Designing a minibinder against ribosomal protein bS6

A tryptophan lies on the beta sheet of bS6, offering its broad ring to a binder, with a glutamate and an arginine close by. The target, a protein of the small ribosomal subunit, comes here from Chloroflexota, and the binder is a mostly helical chain of 81 residues. All structures and outcomes below come from computation, and none has been measured in the lab.

Target sequence: MTINPQKRRKTMLTEYEMVTLLHPRLDEEGVEQVSQWLQERIASLGGEVTKVETWGRRKLAYPIQKHLEATYILYDFKLDGSKVAELNRAMGIHEDIVRQLVVRKQDL

Starting binder: QEYEYLEVFGDFDIEDVLNLLAPWANGEELSETIKEYLKASIRDYFGLGSDEEAEEFIEEIVDYFKNNGNDFEEFMKKLSQ

Co-folded model of the target and the binder:
Amino acid sequence: MTINPQKRRKTMLTEYEMVTLLHPRLDEEGVEQVSQWLQERIASLGGEVTKVETWGRRKLAYPIQKHLEATYILYDFKLDGSKVAELNRAMGIHEDIVRQLVVRKQDL
Amino acid sequence: QEYEYLEVFGDFDIEDVLNLLAPWANGEELSETIKEYLKASIRDYFGLGSDEEAEEFIEEIVDYFKNNGNDFEEFMKKLSQ
Repeated sequence: MTINPQKRRKTMLTEYEMVTLLHPRLDEEGVEQVSQWLQERIASLGGEVTKVETWGRRKLAYPIQKHLEATYILYDFKLDGSKVAELNRAMGIHEDIVRQLVVRKQDL
Repeated sequence: QEYEYLEVFGDFDIEDVLNLLAPWANGEELSETIKEYLKASIRDYFGLGSDEEAEEFIEEIVDYFKNNGNDFEEFMKKLSQ
């Protein structure tokens, strides 16, 4: 046993990517508030957002809940893998997050 | 099957997958991880036999969106004619 693994689990973060589609009712300040909420939530779970990229409001190829548009925001973040389900659940009940997709970064 | 190595969380269905293709057709750059997810999802949904067939189908959708607007239902109608 070369290393005592019990000490490093909380510092081993996995890299993730996330796409969120936000409700079209949000103006720019509302979008920023949701983005800040997400970054704070990830931080509260012990993670860190490393990149935020907005594609802005875009016309949907297929309507969601009768909405023809959504605001797209993409994130790179690090988080303990055991916390991702909790993050995903929190987003799922957020009234302004219409859809979310979290994928683990792969070394492809 | 082909995406079992991908760790994915979320309630994305095929409509959401298609909604990521439209910004890509309009010049946004998707990461390789997200591109792999889209490919796996398209392959699975349409029952395609290979990753190459899925890539070709995605290219058809993207080309259609670039030239005709990003209306997937209209794209599917064209294919059935």

In the starting model, the binder's loop from E7 to F12 runs along the target strand that carries Q100 to R104. The binder's first helix lies against target L60, Y62, Y72 and that tryptophan, W55, while its second helix meets target L101 and V103. Each round makes one or two replacements in the working design, the best binder so far.

1. Y5→K leaves predicted affinity about the same. The tyrosine, in the binder's opening loop, has no steady contact with the target, and the lysine only grazes target Q106. There seems to be little for either side chain to do here, and the starting sequence remains the working design.

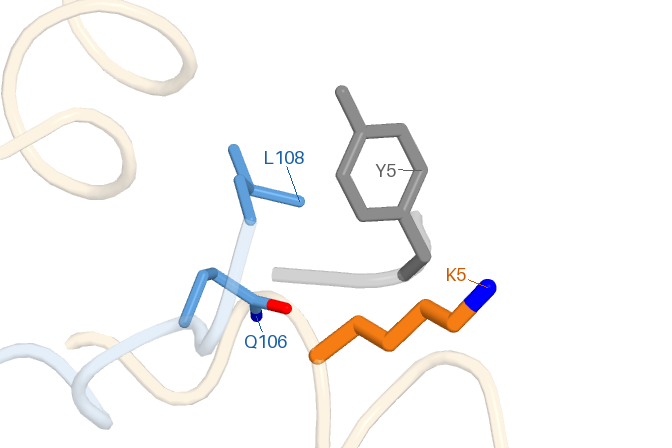
Y5→K near target Q106 and L108, with the old side chain in gray, the new one in orange and target residues in blue. The close-ups each come from a single predicted structure, whose polar contacts are dashed; the text counts only contacts that most of the models share.

2. D11→N with E28→L gives a better predicted binder. In the opening loop, D11 has no stable partner, whereas N11 rests against target R99 and hydrogen bonds to the backbone of target V98 and to both backbone and side chain of Q100. An amide can donate hydrogen bonds, which a charged carboxylate cannot. In the loop after the first helix, E28 has a salt bridge to target R58 and a hydrogen bond to W55, but also sits near the like charge of target E53. L28 gives up those polar interactions, stays against W55 and reaches target L74. Elsewhere, the backbones of binder G10 and F72 gain hydrogen bonds to target N88 and A61, respectively. Either replacement could account for the gain, and both are carried forward.

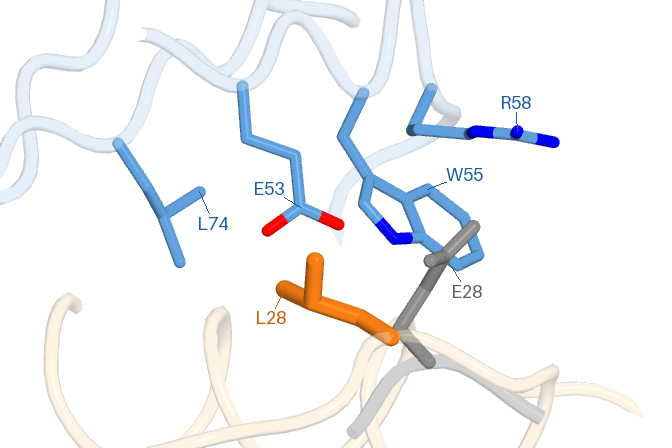
E28→L among target E53, W55, R58 and L74.

3. With F9→Y and L79→K, predicted affinity increases. Both aromatic residues at loop position 9 lie against target V84 and N88 and pair their backbone with target V102. The tyrosine trades contact with target A85 for packing against V102, and nearby binder E7 gains a hydrogen bond to target Y16. Position 79, in the fourth helix, has no steady target contact as either residue. That makes the tyrosine the more obvious candidate, though it is never tested alone. Both replacements join the working design.

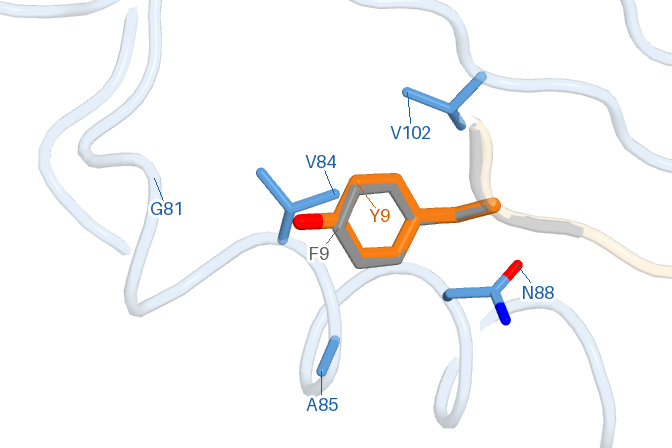
F9→Y beside target G81, V84, A85, N88 and V102.

4. The pair L6→F and E7→S is predicted to impair binding. In the opening loop, E7 forms a salt bridge with target R104 and a hydrogen bond with target Y16. Serine keeps the backbone pairing and packing with R104, but it is short and uncharged, and both polar side-chain interactions disappear. F6 loses the leucine's light touch on target Q106, and binder N11 loses a hydrogen bond to target Q100. The missing charge pair is a plausible cause, although the two replacements cannot be separated. Neither is kept.

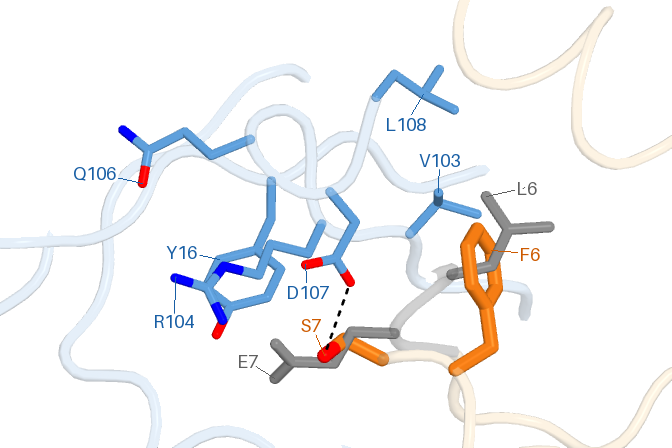
E7→S and L6→F with target Y16, V103, R104, Q106, D107 and L108.

5. L28→I makes the design more likely to bind, by the model. This loop residue stays against target W55, while its other contact shifts from target L74 to R58. Binder P23 also settles against R58, and binder I34 against target E17. As the only replacement in the round, it earns the credit. Leucine and isoleucine are equal in size and both nonpolar, so the advantage probably lies in shape, with branching nearer the backbone fitting better beside W55 and R58. I28 enters the working design.

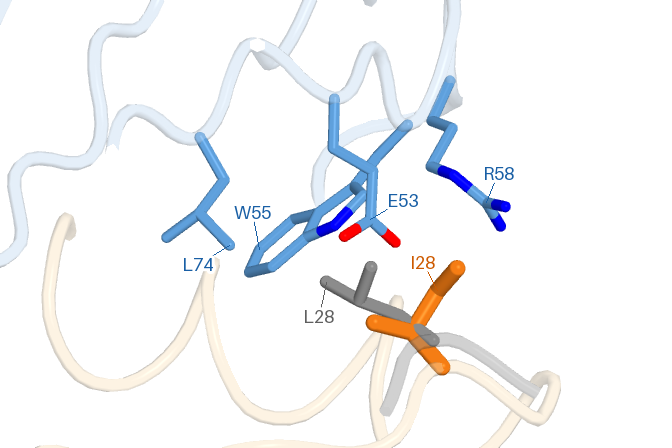
L28→I with target E53, W55, R58 and L74.

6. After E7→V and I34→V, predicted affinity decreases sharply. V7 still leans on target R104, but has neither the salt bridge nor the backbone hydrogen bond. Its neighbors loosen too, with binder V8 leaving target V103 and binder N11 no longer resting on target R99. In the second helix, V34 only brushes target E17 and V103, where isoleucine sits snugly against E17. Serine at position 7 preserves the backbone pairing and valine does not, which may explain the larger loss here, though V34 could contribute. Both are discarded.

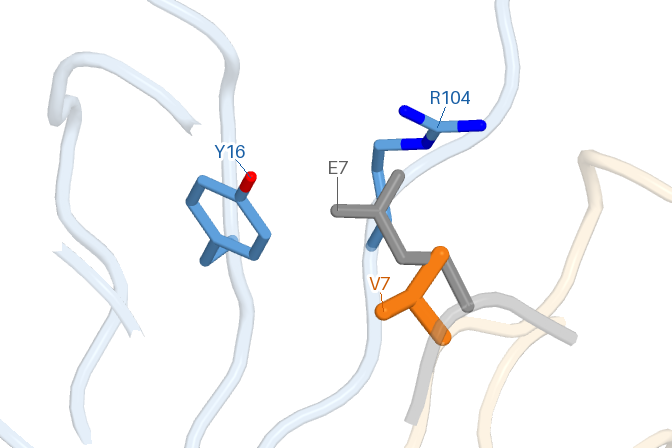
E7→V next to target Y16 and R104.

7. E4→I together with F12→T makes no clear difference to predicted binding. Position 4 goes from a marginal contact with target Q106 to none. Further along the same loop, F12 covers target R99, Q100 and L101, while the smaller threonine just reaches L101, and binder N11 loses a hydrogen bond to Q100. The contacts do not explain why so much packing can go at so little cost. The working design is unchanged.

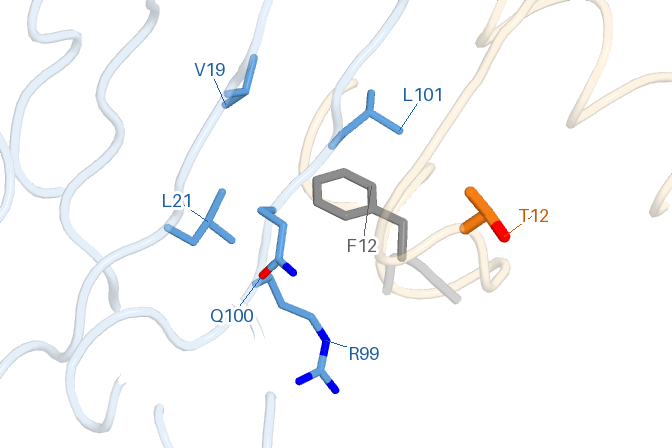
F12→T near target V19, L21, R99, Q100 and L101.

8. With E4→G and N19→S, the design is about as likely to bind as before, by the model. Glycine gives up only a faint contact with target Q106. In the first helix, N19 hydrogen bonds to the backbone of target A61 and Y62. Serine loses the bond to Y62 but keeps the one to A61, along with the packing on target L60 and the backbone's bond to target Y72. A smaller polar residue apparently does most of the same job. Neither replacement is adopted.

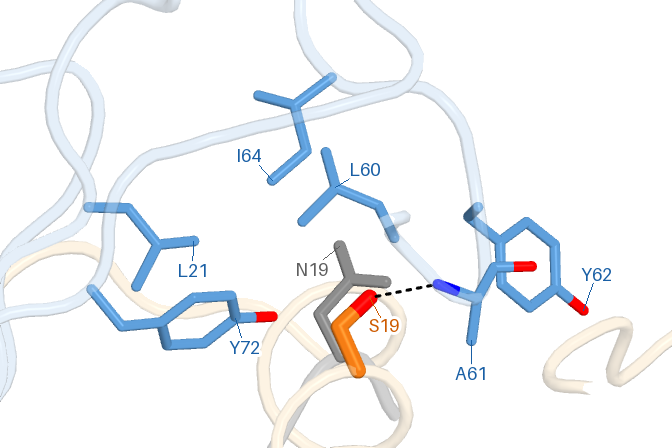
N19→S among target L21, L60, A61, Y62, I64 and Y72.

9. E32→P and M76→E are together predicted to improve binding. Neither original residue has a steady target contact. P32 just grazes target L108, E76 in the fourth helix has no partner, and binder Y5 and N70 even lose contacts with target Q106 and A61, respectively. The contacts therefore offer no explanation. Proline often suits the start of a helix, so it may steady the second helix, but that is conjecture. Both replacements are carried forward.

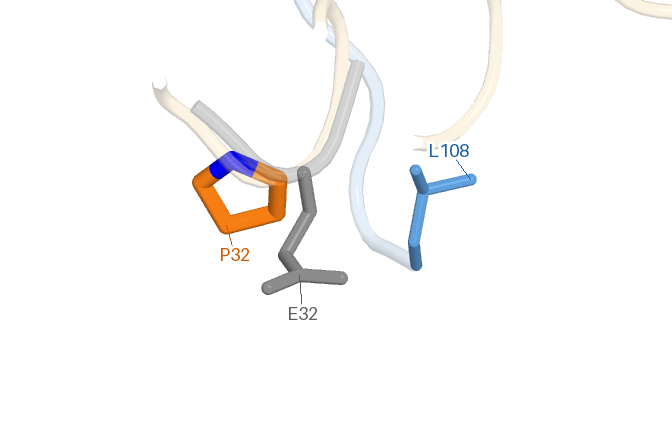
E32→P beside target L108.

10. D13→V with W24→H yields a poorer predicted binder. Neither loop position 13 nor position 24 in the first helix holds a steady contact with the target, before or after. Elsewhere the changes are mixed: binder Y9 gains packing on target A85, for example, while binder F72 loses its backbone bond to target A61. An indirect effect on the binder's own fold is possible, but the contacts do not settle it. The working design keeps D13 and W24.

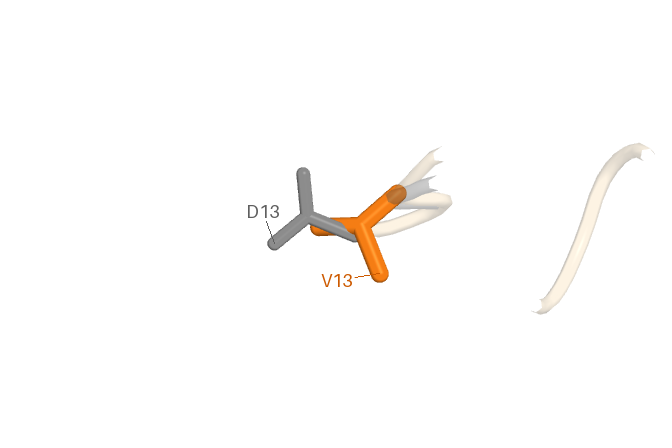
D13→V, with no target residue close enough to be drawn.

11. N70→T has little effect on predicted affinity. The asparagine, in the loop before the last helix, hydrogen bonds to the backbone of target K59, while threonine merely skims target K59, L60 and A61. That bond appears to be dispensable, perhaps because water can readily stand in for it. With nothing gained, N70 stays.

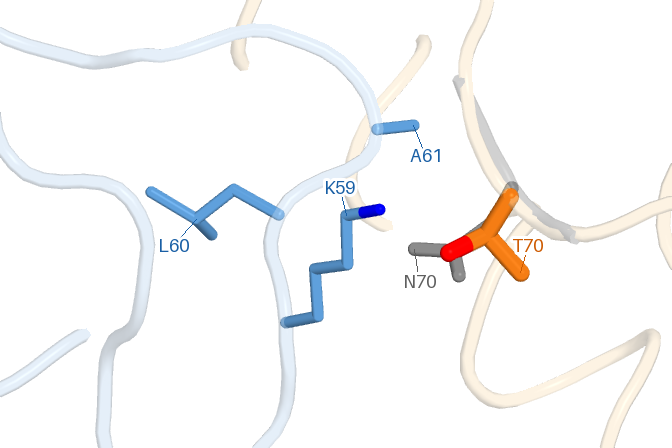
N70→T near target K59, L60 and A61.

12. N11→H and F72→K make the design far less likely to bind, by the model. N11 ties the opening loop to the backbone and side chain of target Q100 and rests on target R99. The bulkier histidine loses these hydrogen bonds and hardly touches either residue. In the fourth helix, K72 lacks the backbone bond that F72 makes with target A61. Separate parts of the interface suffer at once, so the blame cannot be assigned, and both replacements are dropped.

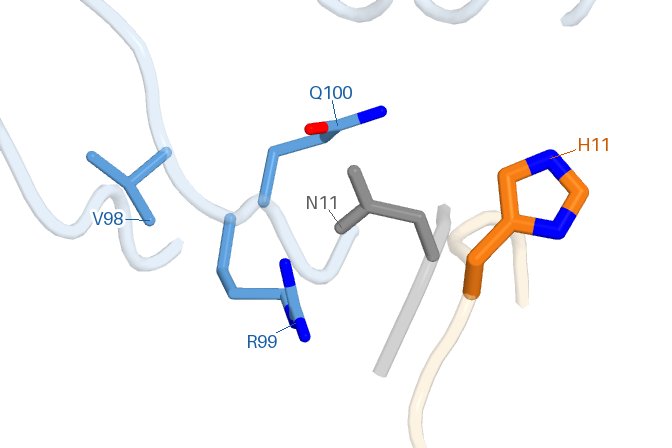
N11→H with target V98, R99 and Q100.

13. Predicted binding holds roughly steady with P23→I and D71→N. In the first helix, isoleucine lies against target W55, R58 and Y72 just as proline does, suggesting that either nonpolar side chain can cover this patch. Loop position 71 only exchanges a glancing contact with target A61 for one with Y62. The working design stays as it is.

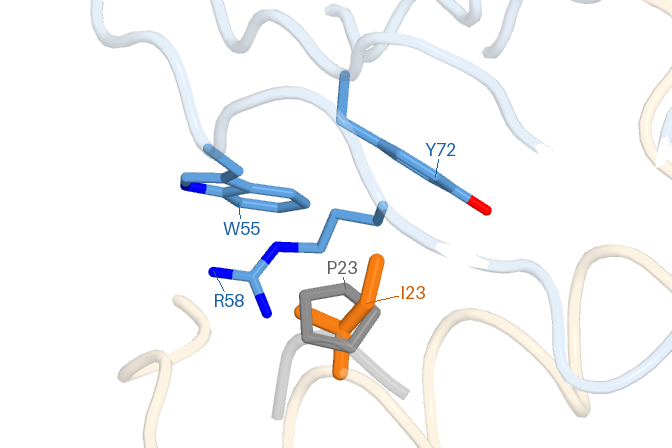
P23→I beside target W55, R58 and Y72.

14. G10→E with D71→A produces a much poorer predicted binder. In the opening loop, the backbone of G10 hydrogen bonds to target N88, whereas E10 loses that bond and lies against target L101. Glycine allows tight approaches and backbone angles that other residues resist, which may matter here. A71 loses only a slight touch on target A61, but its neighbors N70 and F72 lose their hydrogen bonds to the backbone of target K59 and A61. Either replacement could be responsible, and neither is kept.

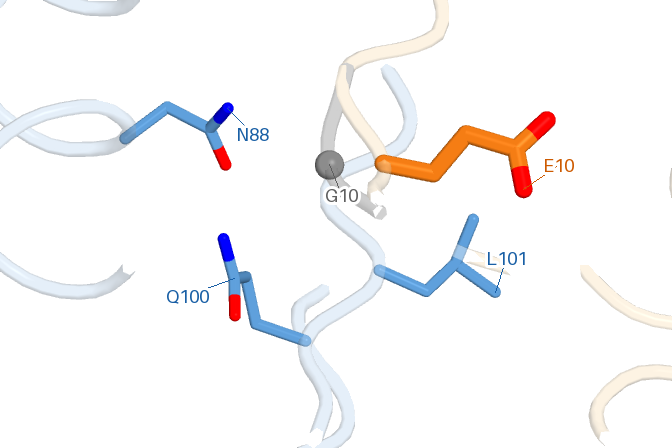
G10→E near target N88, Q100 and L101.

15. N11→L and E36→D are predicted to impair binding severely. Leucine is close to asparagine in size, but its side chain cannot hydrogen bond, and it makes only fleeting contact with target R99 and Q100. Even the backbone pairing with Q100 goes, as does the bond from binder G10 to target N88. Position 36, in the second helix, has no steady target contact either way. Taken with round 12, this points to the loss of N11 as the likely cause. Both replacements are set aside.

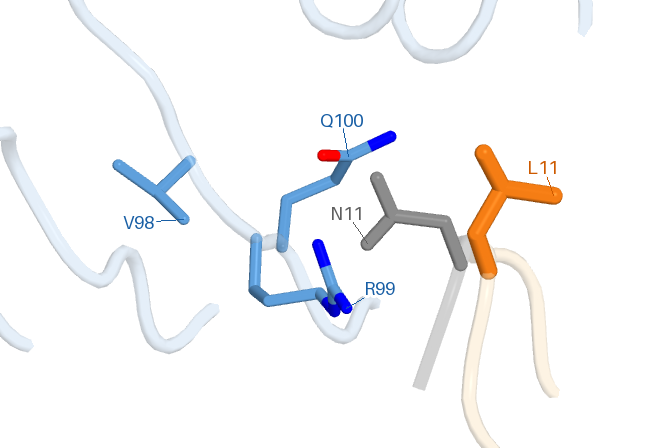
N11→L next to target V98, R99 and Q100.

16. With L18→M and I28→T, predicted affinity decreases. Position 18, in the first helix, only brushes target A61 as either residue. T28 stays on target W55 and swaps packing against R58 for a hydrogen bond to it, while several contacts shift elsewhere. Threonine branches like isoleucine but is smaller and polar, so nonpolar bulk may be worth more here than a hydrogen bond, though an effect of M18 cannot be excluded. Neither is carried forward.

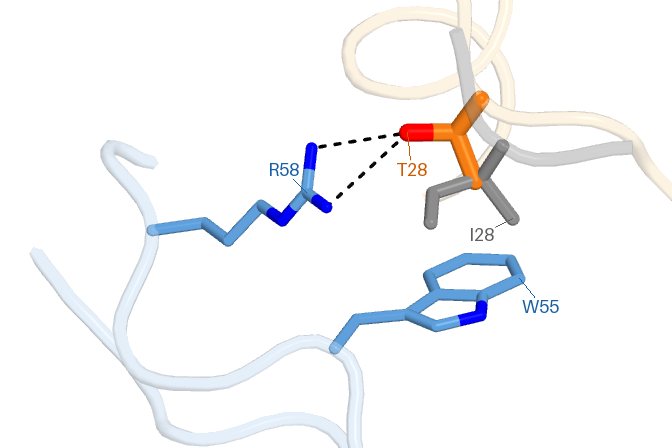
I28→T with target W55 and R58.

The best design overall is the working design from round 9. It carries F9→Y, D11→N, E28→I, E32→P, M76→E and L79→K, and it is a far better predicted binder than the start, with a confidently modelled interface.

Final binder: QEYEYLEVYGNFDIEDVLNLLAPWANGIELSPTIKEYLKASIRDYFGLGSDEEAEEFIEEIVDYFKNNGNDFEEFEKKKSQ

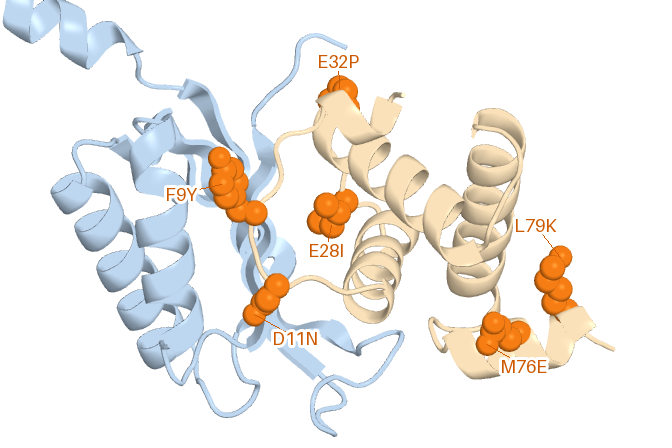
The whole final complex, with the target in pale blue, the binder in pale orange and side chains that differ from the start as orange spheres.

The predictions favor a binder whose opening loop pairs closely with the target strand from Q100 to R104. That means glutamate at binder position 7 for target R104, an aromatic ring at 9 for target V84 and V102, glycine at 10 beside target N88, and asparagine at 11 to hydrogen bond with target Q100. Every large predicted loss involves position 7, 10 or 11, although always alongside a second replacement. At target W55, the model prefers a nonpolar residue at binder position 28, and isoleucine over leucine.

There appears to be more freedom at binder positions 4, 5, 12, 19, 23, 70 and 71, at least for the residues tried. The predictions argue against removing the charge at 7, adding a side chain at 10, putting a ring or a greasy group at 11, or making 28 polar. They also suggest care away from the interface, where replacements with almost no target contact can move predicted affinity in either direction.